# Dressing an Acidic Helical Surface: An Antibody Fv against FliT

FliT, a chaperone of bacterial flagellar assembly, here from *Chitinimonas taiwanensis*, offers an antibody a mostly helical surface of mixed character. Greasy side chains lie close to a run of glutamates, so a binder must fill the nonpolar ground and also answer the negative charge. Every structure and every outcome described here was computed by a model; none was tested in the laboratory.

Target, FliT: MAYRDLLLSTQELQTLARQEEWDALLEALPRQQAAQQAIEAAAPNLQQMPAEQREVLVDLLQQVEAANKETMTRIAAWRAEVATILDEIDSTRANAQRLHRAYGA

Starting design, an Fv with heavy and light chains: VH: EVKLEESGGGLVQPGGSMKLSCATSGFNFGPRPLDWVRQSPEKGLEWVAEIFGVLLSHATYYAESVKGRFTISRDDSKRRVYLQMNTLRAEDTGIYYCTGFDSDTFSFRYWGQGTLVTVSA VL: DVVMTQTPLSLPVSLGNQASISCRSSQSVLGSNGKNYLHWYLQKPGQSPKLLIYKASNRASGVPDRFSGSGSGTDFTLKISRVEAEDLGVYFCSQNRYFPTTFGSGTKLEIK

Structure prediction before any mutation:
Amino acid sequence: MAYRDLLLSTQELQTLARQEEWDALLEALPRQQAAQQAIEAAAPNLQQMPAEQREVLVDLLQQVEAANKETMTRIAAWRAEVATILDEIDSTRANAQRLHRAYGA
Amino acid sequence: EVKLEESGGGLVQPGGSMKLSCATSGFNFGPRPLDWVRQSPEKGLEWVAEIFGVLLSHATYYAESVKGRFTISRDDSKRRVYLQMNTLRAEDTGIYYCTGFDSDTFSFRYWGQGTLVTVSA
Amino acid sequence: DVVMTQTPLSLPVSLGNQASISCRSSQSVLGSNGKNYLHWYLQKPGQSPKLLIYKASNRASGVPDRFSGSGSGTDFTLKISRVEAEDLGVYFCSQNRYFPTTFGSGTKLEIK
């Protein structure tokens, strides 16, 4: 149950990152966080699970990790783009302040 | 290409301590369970310990013969797994293998070369 | 724990002949999904074990088709149709349907 919620929420984030829907991605983060917290609270005893149940869980967690890795790569690229834009804004402000001091209003 | 390389084995007296290390590369480390398996002439191959990835809070599991004495841990940023062995006994003597669990085969698909641990007075 | 019993413990064979190794588990390793969680490893002299057969009958990548696995539940067999010198070593069966993972004592394949 909680593991499927984790997978679905993780795939939602991955889809939103692929679409560059960053506001929607930020709005979707709490669903993934809630699913992760539910797994931690449940703390299942894997030693009591036979292999057929453990295999399903292992496969699911690998899918989650792969999707998280892609999402984080895309977020890192977006963050770098934003940093470039912010540098351009800071340069524009510094240049405007420079011009203001030089020509004095 | 997957590589696992154990280190830290050697000679130790009964009651002593030793820490084994395993460096890994060439596979997706994060979600992968990692295990220690040992081999001795008397008992053959014997599973020792397993540690899961961060999504399962690095849950750890131990063979009854080593519970309370051995601690498995991992460092995801360095892609390393460790085995801290305390209160060593003669029956802990053997070759210790670091293994990578593979979900496609659901088995120990990747094995290191092993490191020899000798516990002798 | 699930006890894995291999027979024979030593198997002398002439090159080119067939070899057959038996593995029996104390509990069924057949999952409710129809898969047998029984694996075979080969340890060649001076090497670590290598996966040979997984889930009873599937050859691992790079394993020649002269190796075949069969069986279900509690009784399993590994066959080598034409033994070659590179096949010599110790064969281990292992189950991981139930925690903890357990191994057979091994079968040493050697030249007759």

Numbering runs sequentially along each chain. Residues given without a chain name belong to the target.

In the starting design, the heavy chain covered the nonpolar ground around L46, L61 and V64, while the light chain worked mainly around A51, E52, R54 and E55. Each design below was compared with the incumbent, the best design up to that point.

## Heavy-chain S57R with light-chain Y37F

Heavy-chain S57, in CDR-H2, made only slight contact with E40. Light-chain Y37, in CDR-L1, packed against A51 and E52 and hydrogen-bonded to E55.

I'd call this pair a predicted loser for binding the target, and the incumbent stayed. The new arginine packed on E40 and hydrogen-bonded to its backbone. F37 kept the packing but, lacking a hydroxyl, lost the bond to E55. That loss may have mattered, though the two changes were not separated.

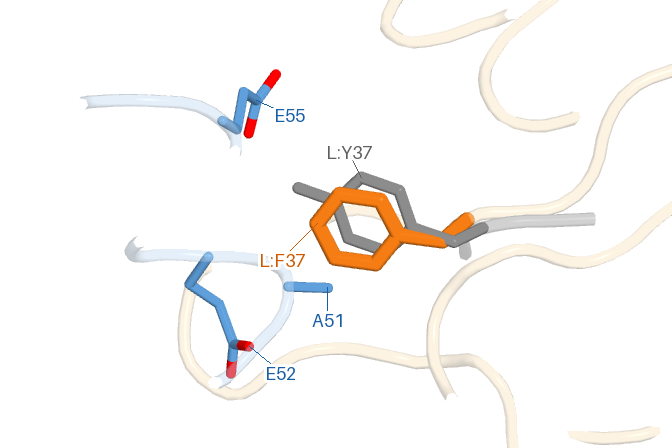
Close-up of light-chain Y37F near A51, E52 and E55, with the old side chain gray, the new one orange and the target's residues blue. Throughout, dashed lines are the polar contacts of just the one model drawn; the text counts only contacts that most of the models share.

## Heavy-chain L56M

L56, in CDR-H2, packed on Y3 and L61.

With L56M in place, predicted binding to the target was about the same as for the incumbent, which was kept. Methionine packed on L46 and L61 instead. One flexible nonpolar side chain had replaced another of similar size, which probably explains the small effect.

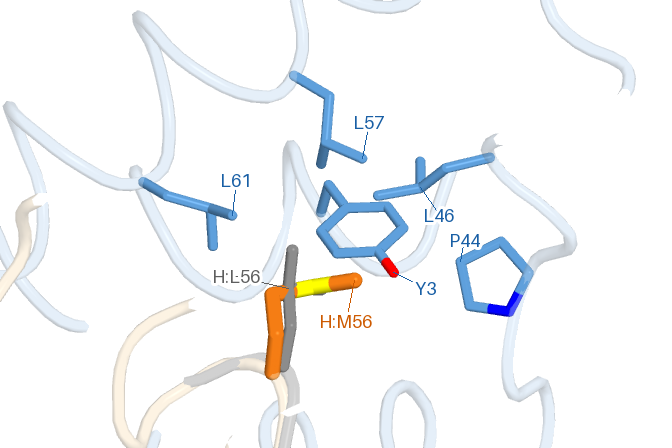
Close-up of heavy-chain L56M near Y3, P44, L46, L57 and L61.

## Light-chain R97V

R97, in CDR-L3, formed a salt bridge with E52 and packed on A51. Its backbone also hydrogen-bonded to A51 and R54.

Tried R97V; binding to the target dropped, per the model, and the incumbent stood. Valine still packed on A51 and kept the backbone bond to R54, but the salt bridge and the backbone bond to A51 were gone. An uncharged side chain cannot balance E52, a likely part of the cost.

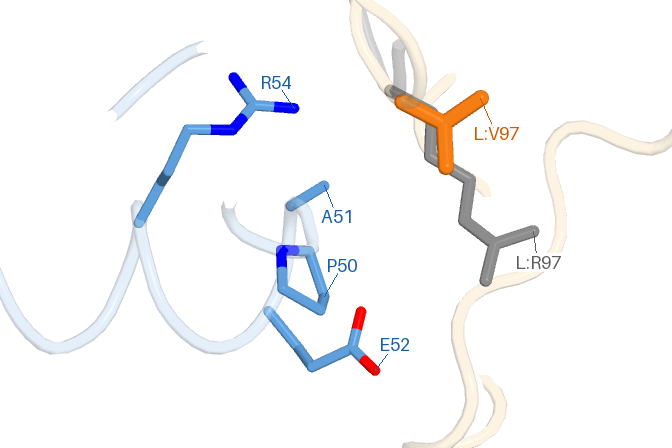
Close-up of light-chain R97V near P50, A51, E52 and R54.

## Light-chain N96D

N96, beside R97 in CDR-L3, reached the target through its backbone, which hydrogen-bonded to R54.

I'd call N96D a predicted loser for binding the target, so it was not carried forward. Aspartate kept the same backbone bond, and no other contact was seen to change. The contacts therefore do not explain the result.

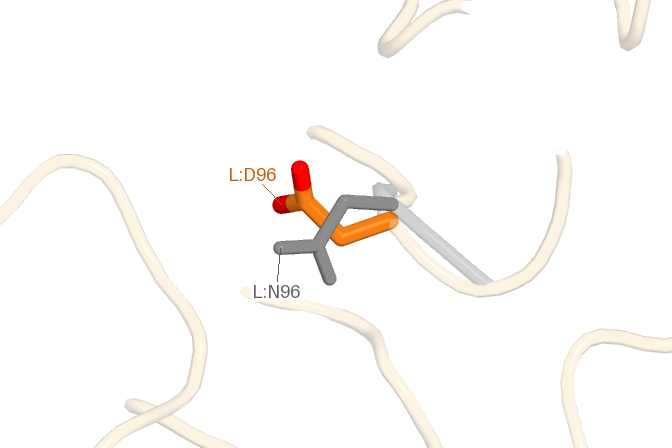
Close-up of light-chain N96D, with no target residue close enough to be drawn.

## Heavy-chain F52D with light-chain F99L

Heavy-chain F52, in CDR-H2, packed on L46. Light-chain F99, in CDR-L3, packed on Q47.

With both changes in place, predicted binding to the target was about the same as for the incumbent, which remained. D52 made little contact with L46, and heavy-chain Y61 lost its packing there too. L99 packed on Q47 and also on R54. This added contact may have offset the loss around L46, but the pair cannot show how each change fared alone.

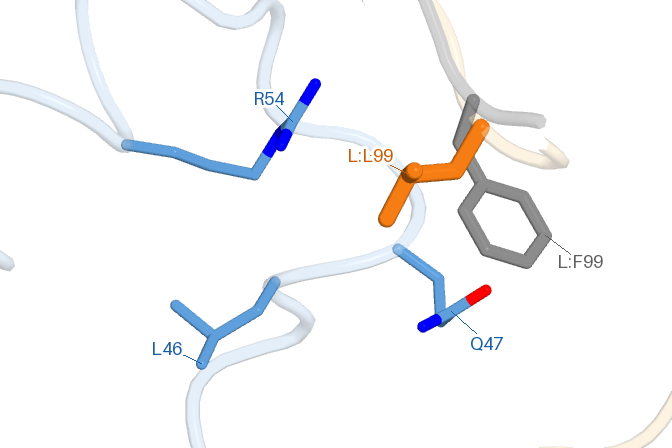
Close-up of light-chain F99L near L46, Q47 and R54.

## Light-chain G31N with light-chain S32K

Both residues sit in CDR-L1. G31 made slight contact with E52, and the backbone of S32 hydrogen-bonded to the same glutamate.

Tried G31N with S32K; binding to the target dropped sharply, per the model, and the incumbent was retained. The model could no longer place the binder on the target with confidence, so there are no new contacts to interpret. Lysine's positive charge might have been expected to suit E52, but two larger side chains side by side may have disturbed the loop.

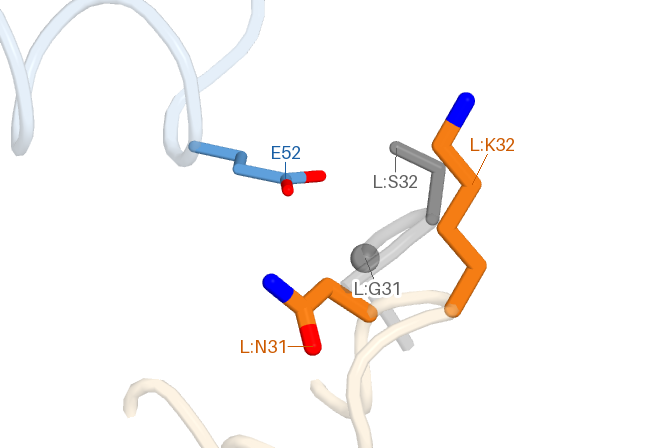
Close-up of light-chain S32K and G31N near E52.

## Heavy-chain P31L with light-chain Y37D

Heavy-chain P31, in CDR-H1, packed on E65. Light-chain Y37 still held its place against A51 and E52, with its hydrogen bond to E55.

I'd call this pair a heavy predicted loser for binding the target; the incumbent was unchanged. Again no trustworthy placement emerged. Aspartate is smaller than tyrosine and would bring negative charge towards E52 and E55, a plausible source of trouble, but the share owed to P31L is unknown.

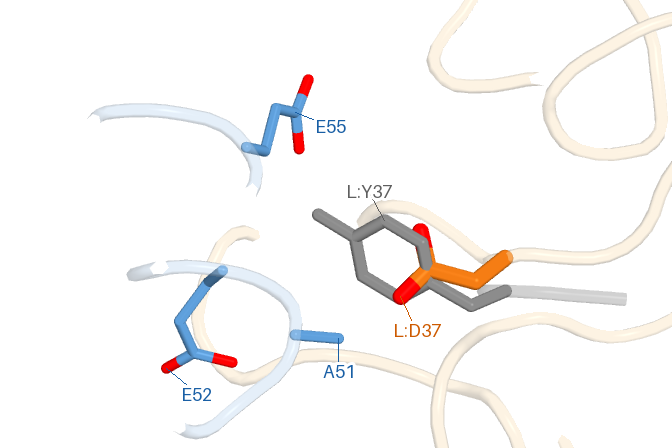
Close-up of light-chain Y37D near A51, E52 and E55.

## Light-chain N33D

N33, in CDR-L1, packed on E52.

With N33D in place, predicted binding to the target was weaker than for the incumbent, which held its position. Aspartate still packed on E52, but its negative charge now lay close to both E52 and E55. Repulsion between like charges is the likely reason.

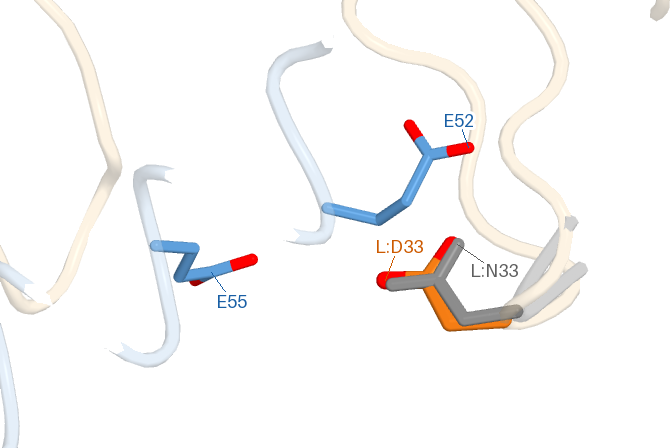
Close-up of light-chain N33D near E52 and E55.

## Heavy-chain L55W

L55, in CDR-H2, packed on L61 and V64, and its backbone hydrogen-bonded to Q36.

Tried L55W; binding to the target rose, per the model, and this design became the incumbent. Tryptophan packed on L6, L61, V64 and N68 and formed a hydrogen bond to E65. Its larger aromatic surface, with a polar group on the ring, probably suited a place where nonpolar residues adjoin a glutamate.

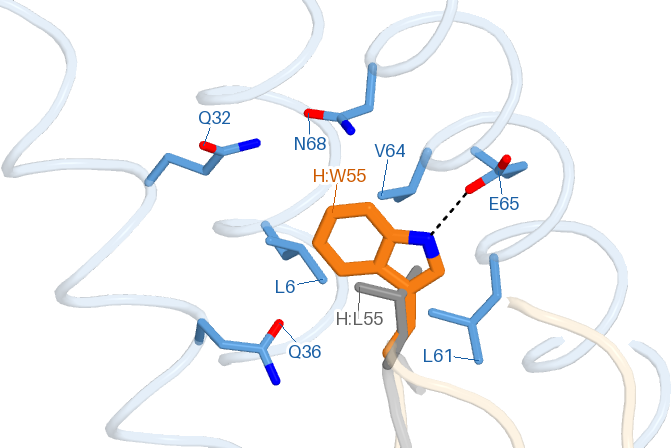
Close-up of heavy-chain L55W near L6, Q32, Q36, L61, V64, E65 and N68.

## Light-chain G31K with light-chain Y37H

In the new incumbent, G31 still made slight contact with E52, while Y37 packed on A51 and E52 and hydrogen-bonded to E55.

I'd call G31K with Y37H a heavy predicted loser for binding the target, and the W55 design stayed the incumbent. The predicted complex lost its reliable placement. Histidine is smaller than tyrosine and may have filled the site poorly, but the lysine beside it could equally be to blame.

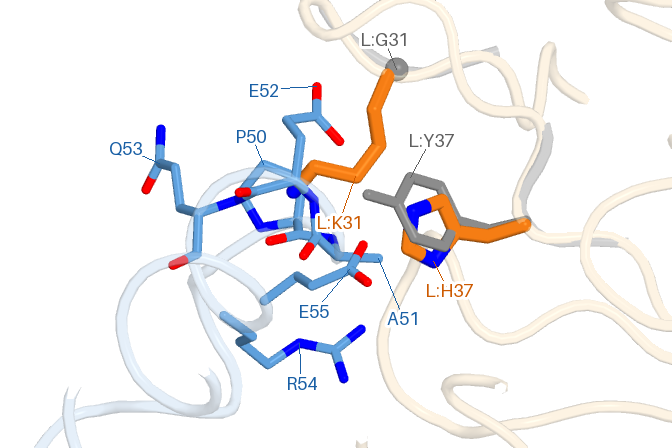
Close-up of light-chain Y37H and G31K, laid onto the earlier design's pose, near P50, A51, E52, Q53, R54 and E55.

## Light-chain R97Y

R97 still paired with E52, packed on A51 and used its backbone to hold A51 and R54.

With R97Y in place, predicted binding to the target was weaker than for the incumbent, which was kept. Tyrosine packed on A51 and E52, hydrogen-bonded to E52 and kept the backbone bond to R54. Like valine before it, however, it carried no positive charge to set against E52, which may be why its added packing was not enough.

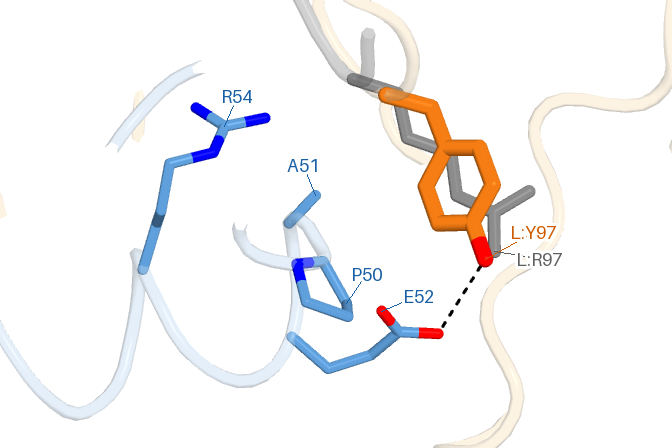
Close-up of light-chain R97Y near P50, A51, E52 and R54.

## Heavy-chain F106N

F106, in CDR-H3, packed on A51, R54 and E55.

Tried F106N; binding to the target dropped, per the model, and the incumbent survived. Asparagine hydrogen-bonded to E55 and to the backbone of A51, but packed only on E55. The new polar contacts probably did not repay the lost aromatic surface.

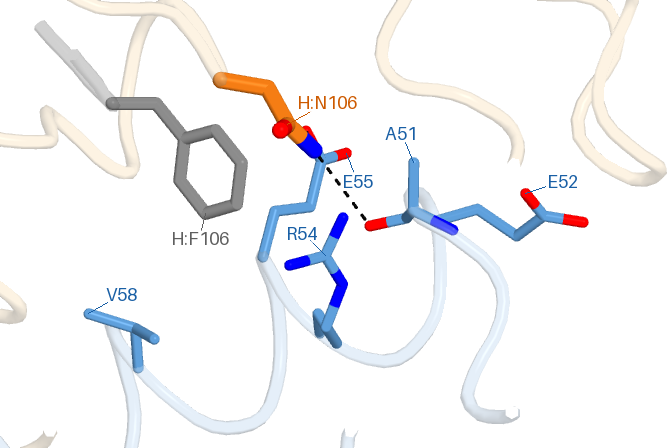
Close-up of heavy-chain F106N near A51, E52, R54, E55 and V58.

## Heavy-chain L56A with light-chain F99N

Heavy-chain L56 packed on Y3 and L61, and light-chain F99 packed on Q47.

I'd call this pair a predicted winner for binding the target, and it became the incumbent. A56 made only slight contact with Y3, L46 and L61. N99 still packed on Q47 and added a hydrogen bond to its backbone, while heavy-chain W55 shifted, gaining packing on E65 but losing it on L61. The polar asparagine may suit the exposed backbone at Q47, but the gain belongs to the pair.

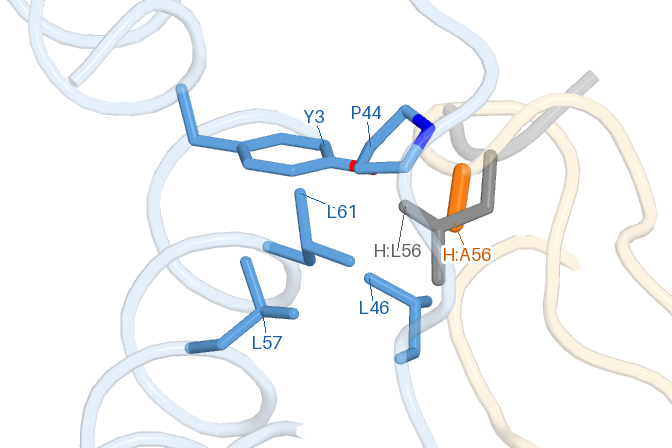
Close-up of heavy-chain L56A near Y3, P44, L46, L57 and L61.

## Heavy-chain G30V with heavy-chain F52W

G30, in CDR-H1, had no steady target contact. F52, in CDR-H2, packed on L46.

With both changes in place, predicted binding to the target was stronger than for the incumbent, and this design replaced it. V30 packed on E65, while W52 spread across L46, L57, V58 and L61. The wider aromatic surface over a nonpolar patch is a likely contributor, though valine's share was not isolated.

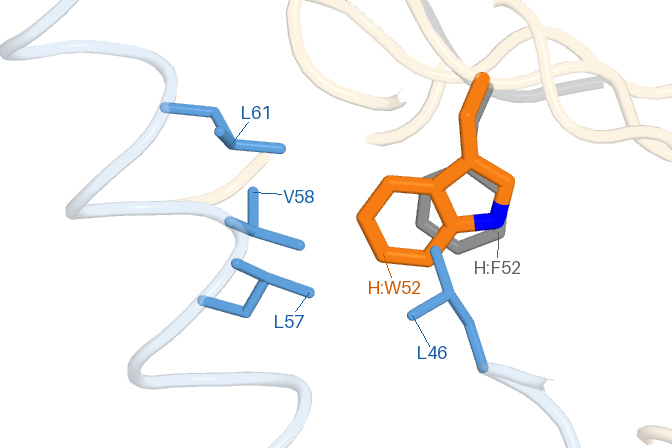
Close-up of heavy-chain F52W near L46, L57, V58 and L61.

## Heavy-chain A59T with light-chain Y98V

Heavy-chain A59, in CDR-H2, lay near L46 with little contact. Light-chain Y98, in CDR-L3, was similarly loose against R54.

Tried A59T with Y98V; binding to the target held steady, per the model, and the incumbent stayed in place. T59 packed on L46, V98 remained loosely placed by R54, and heavy-chain Y61 lost a hydrogen bond to the backbone of P44. The small gain and small loss may have cancelled.

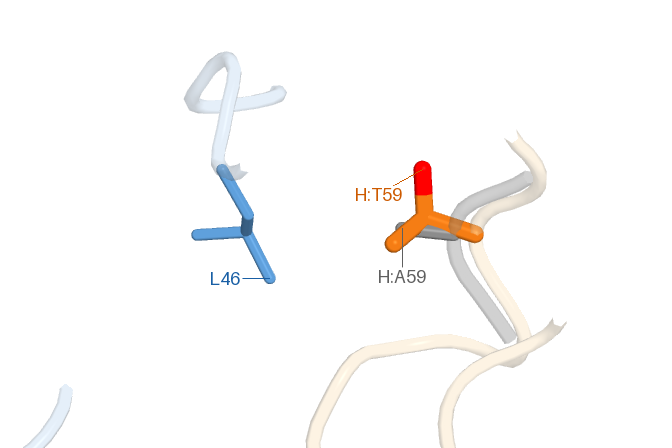
Close-up of heavy-chain A59T near L46.

## Light-chain S32D

S32, in CDR-L1, hydrogen-bonded to E52 through both its backbone and its side chain.

I'd call S32D predicted to be neutral for binding the target, so the incumbent was not replaced. Aspartate kept the backbone bond but lost the side-chain one and brought a negative charge close to E52. Some penalty might have been expected; the contacts do not show why none appeared.

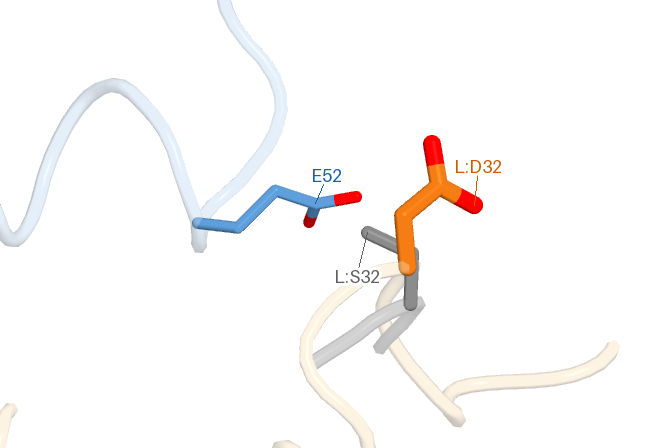
Close-up of light-chain S32D near E52.

## The best design

The overall best was the design carrying heavy-chain G30V, F52W, L55W and L56A with light-chain F99N. It was predicted to bind far better than the starting design.

Final design: VH: EVKLEESGGGLVQPGGSMKLSCATSGFNFVPRPLDWVRQSPEKGLEWVAEIWGVWASHATYYAESVKGRFTISRDDSKRRVYLQMNTLRAEDTGIYYCTGFDSDTFSFRYWGQGTLVTVSA VL: DVVMTQTPLSLPVSLGNQASISCRSSQSVLGSNGKNYLHWYLQKPGQSPKLLIYKASNRASGVPDRFSGSGSGTDFTLKISRVEAEDLGVYFCSQNRYNPTTFGSGTKLEIK

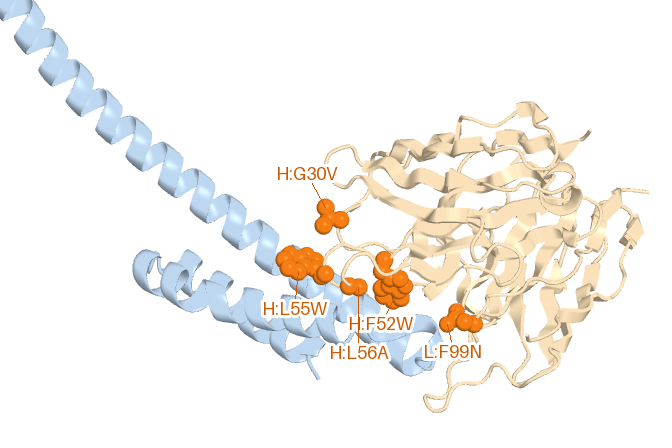
The whole final complex, with the target pale blue, the binder pale orange and the side chains that differ from the start shown as orange spheres.

## What this target wants from a binder

The predictions favor broad aromatic side chains from the heavy chain over the nonpolar ground. Tryptophan at heavy-chain 55 has the clearest support, since it was changed alone. Tryptophan at 52 is promising but arrived with G30V, and F52D had been neutral alongside F99L. At 106, phenylalanine was favored over asparagine, so hydrogen bonds there did not make up for lost packing. Position 56 seems tolerant: methionine was neutral, and alanine was part of a winning pair.

The light chain faces the glutamates. Arginine at 97 was favored over both valine and tyrosine, which points to positive charge opposite E52. Lysines 35 and 55 form salt bridges with E55 and were never varied, so keeping them is sensible but untested. Tyrosine at 37 also looks worth keeping: phenylalanine, aspartate and histidine all appeared in losing designs, though always with a second change. At 99, asparagine was in a winning pair and leucine in a neutral one.

Avoid aspartate at light-chain 33, and be wary of it at 96. Acid is not uniformly penalized, since S32D was neutral. Paired changes at 31 and its neighbors in CDR-L1 deserve caution, because both designs that altered G31 lost their predicted placement.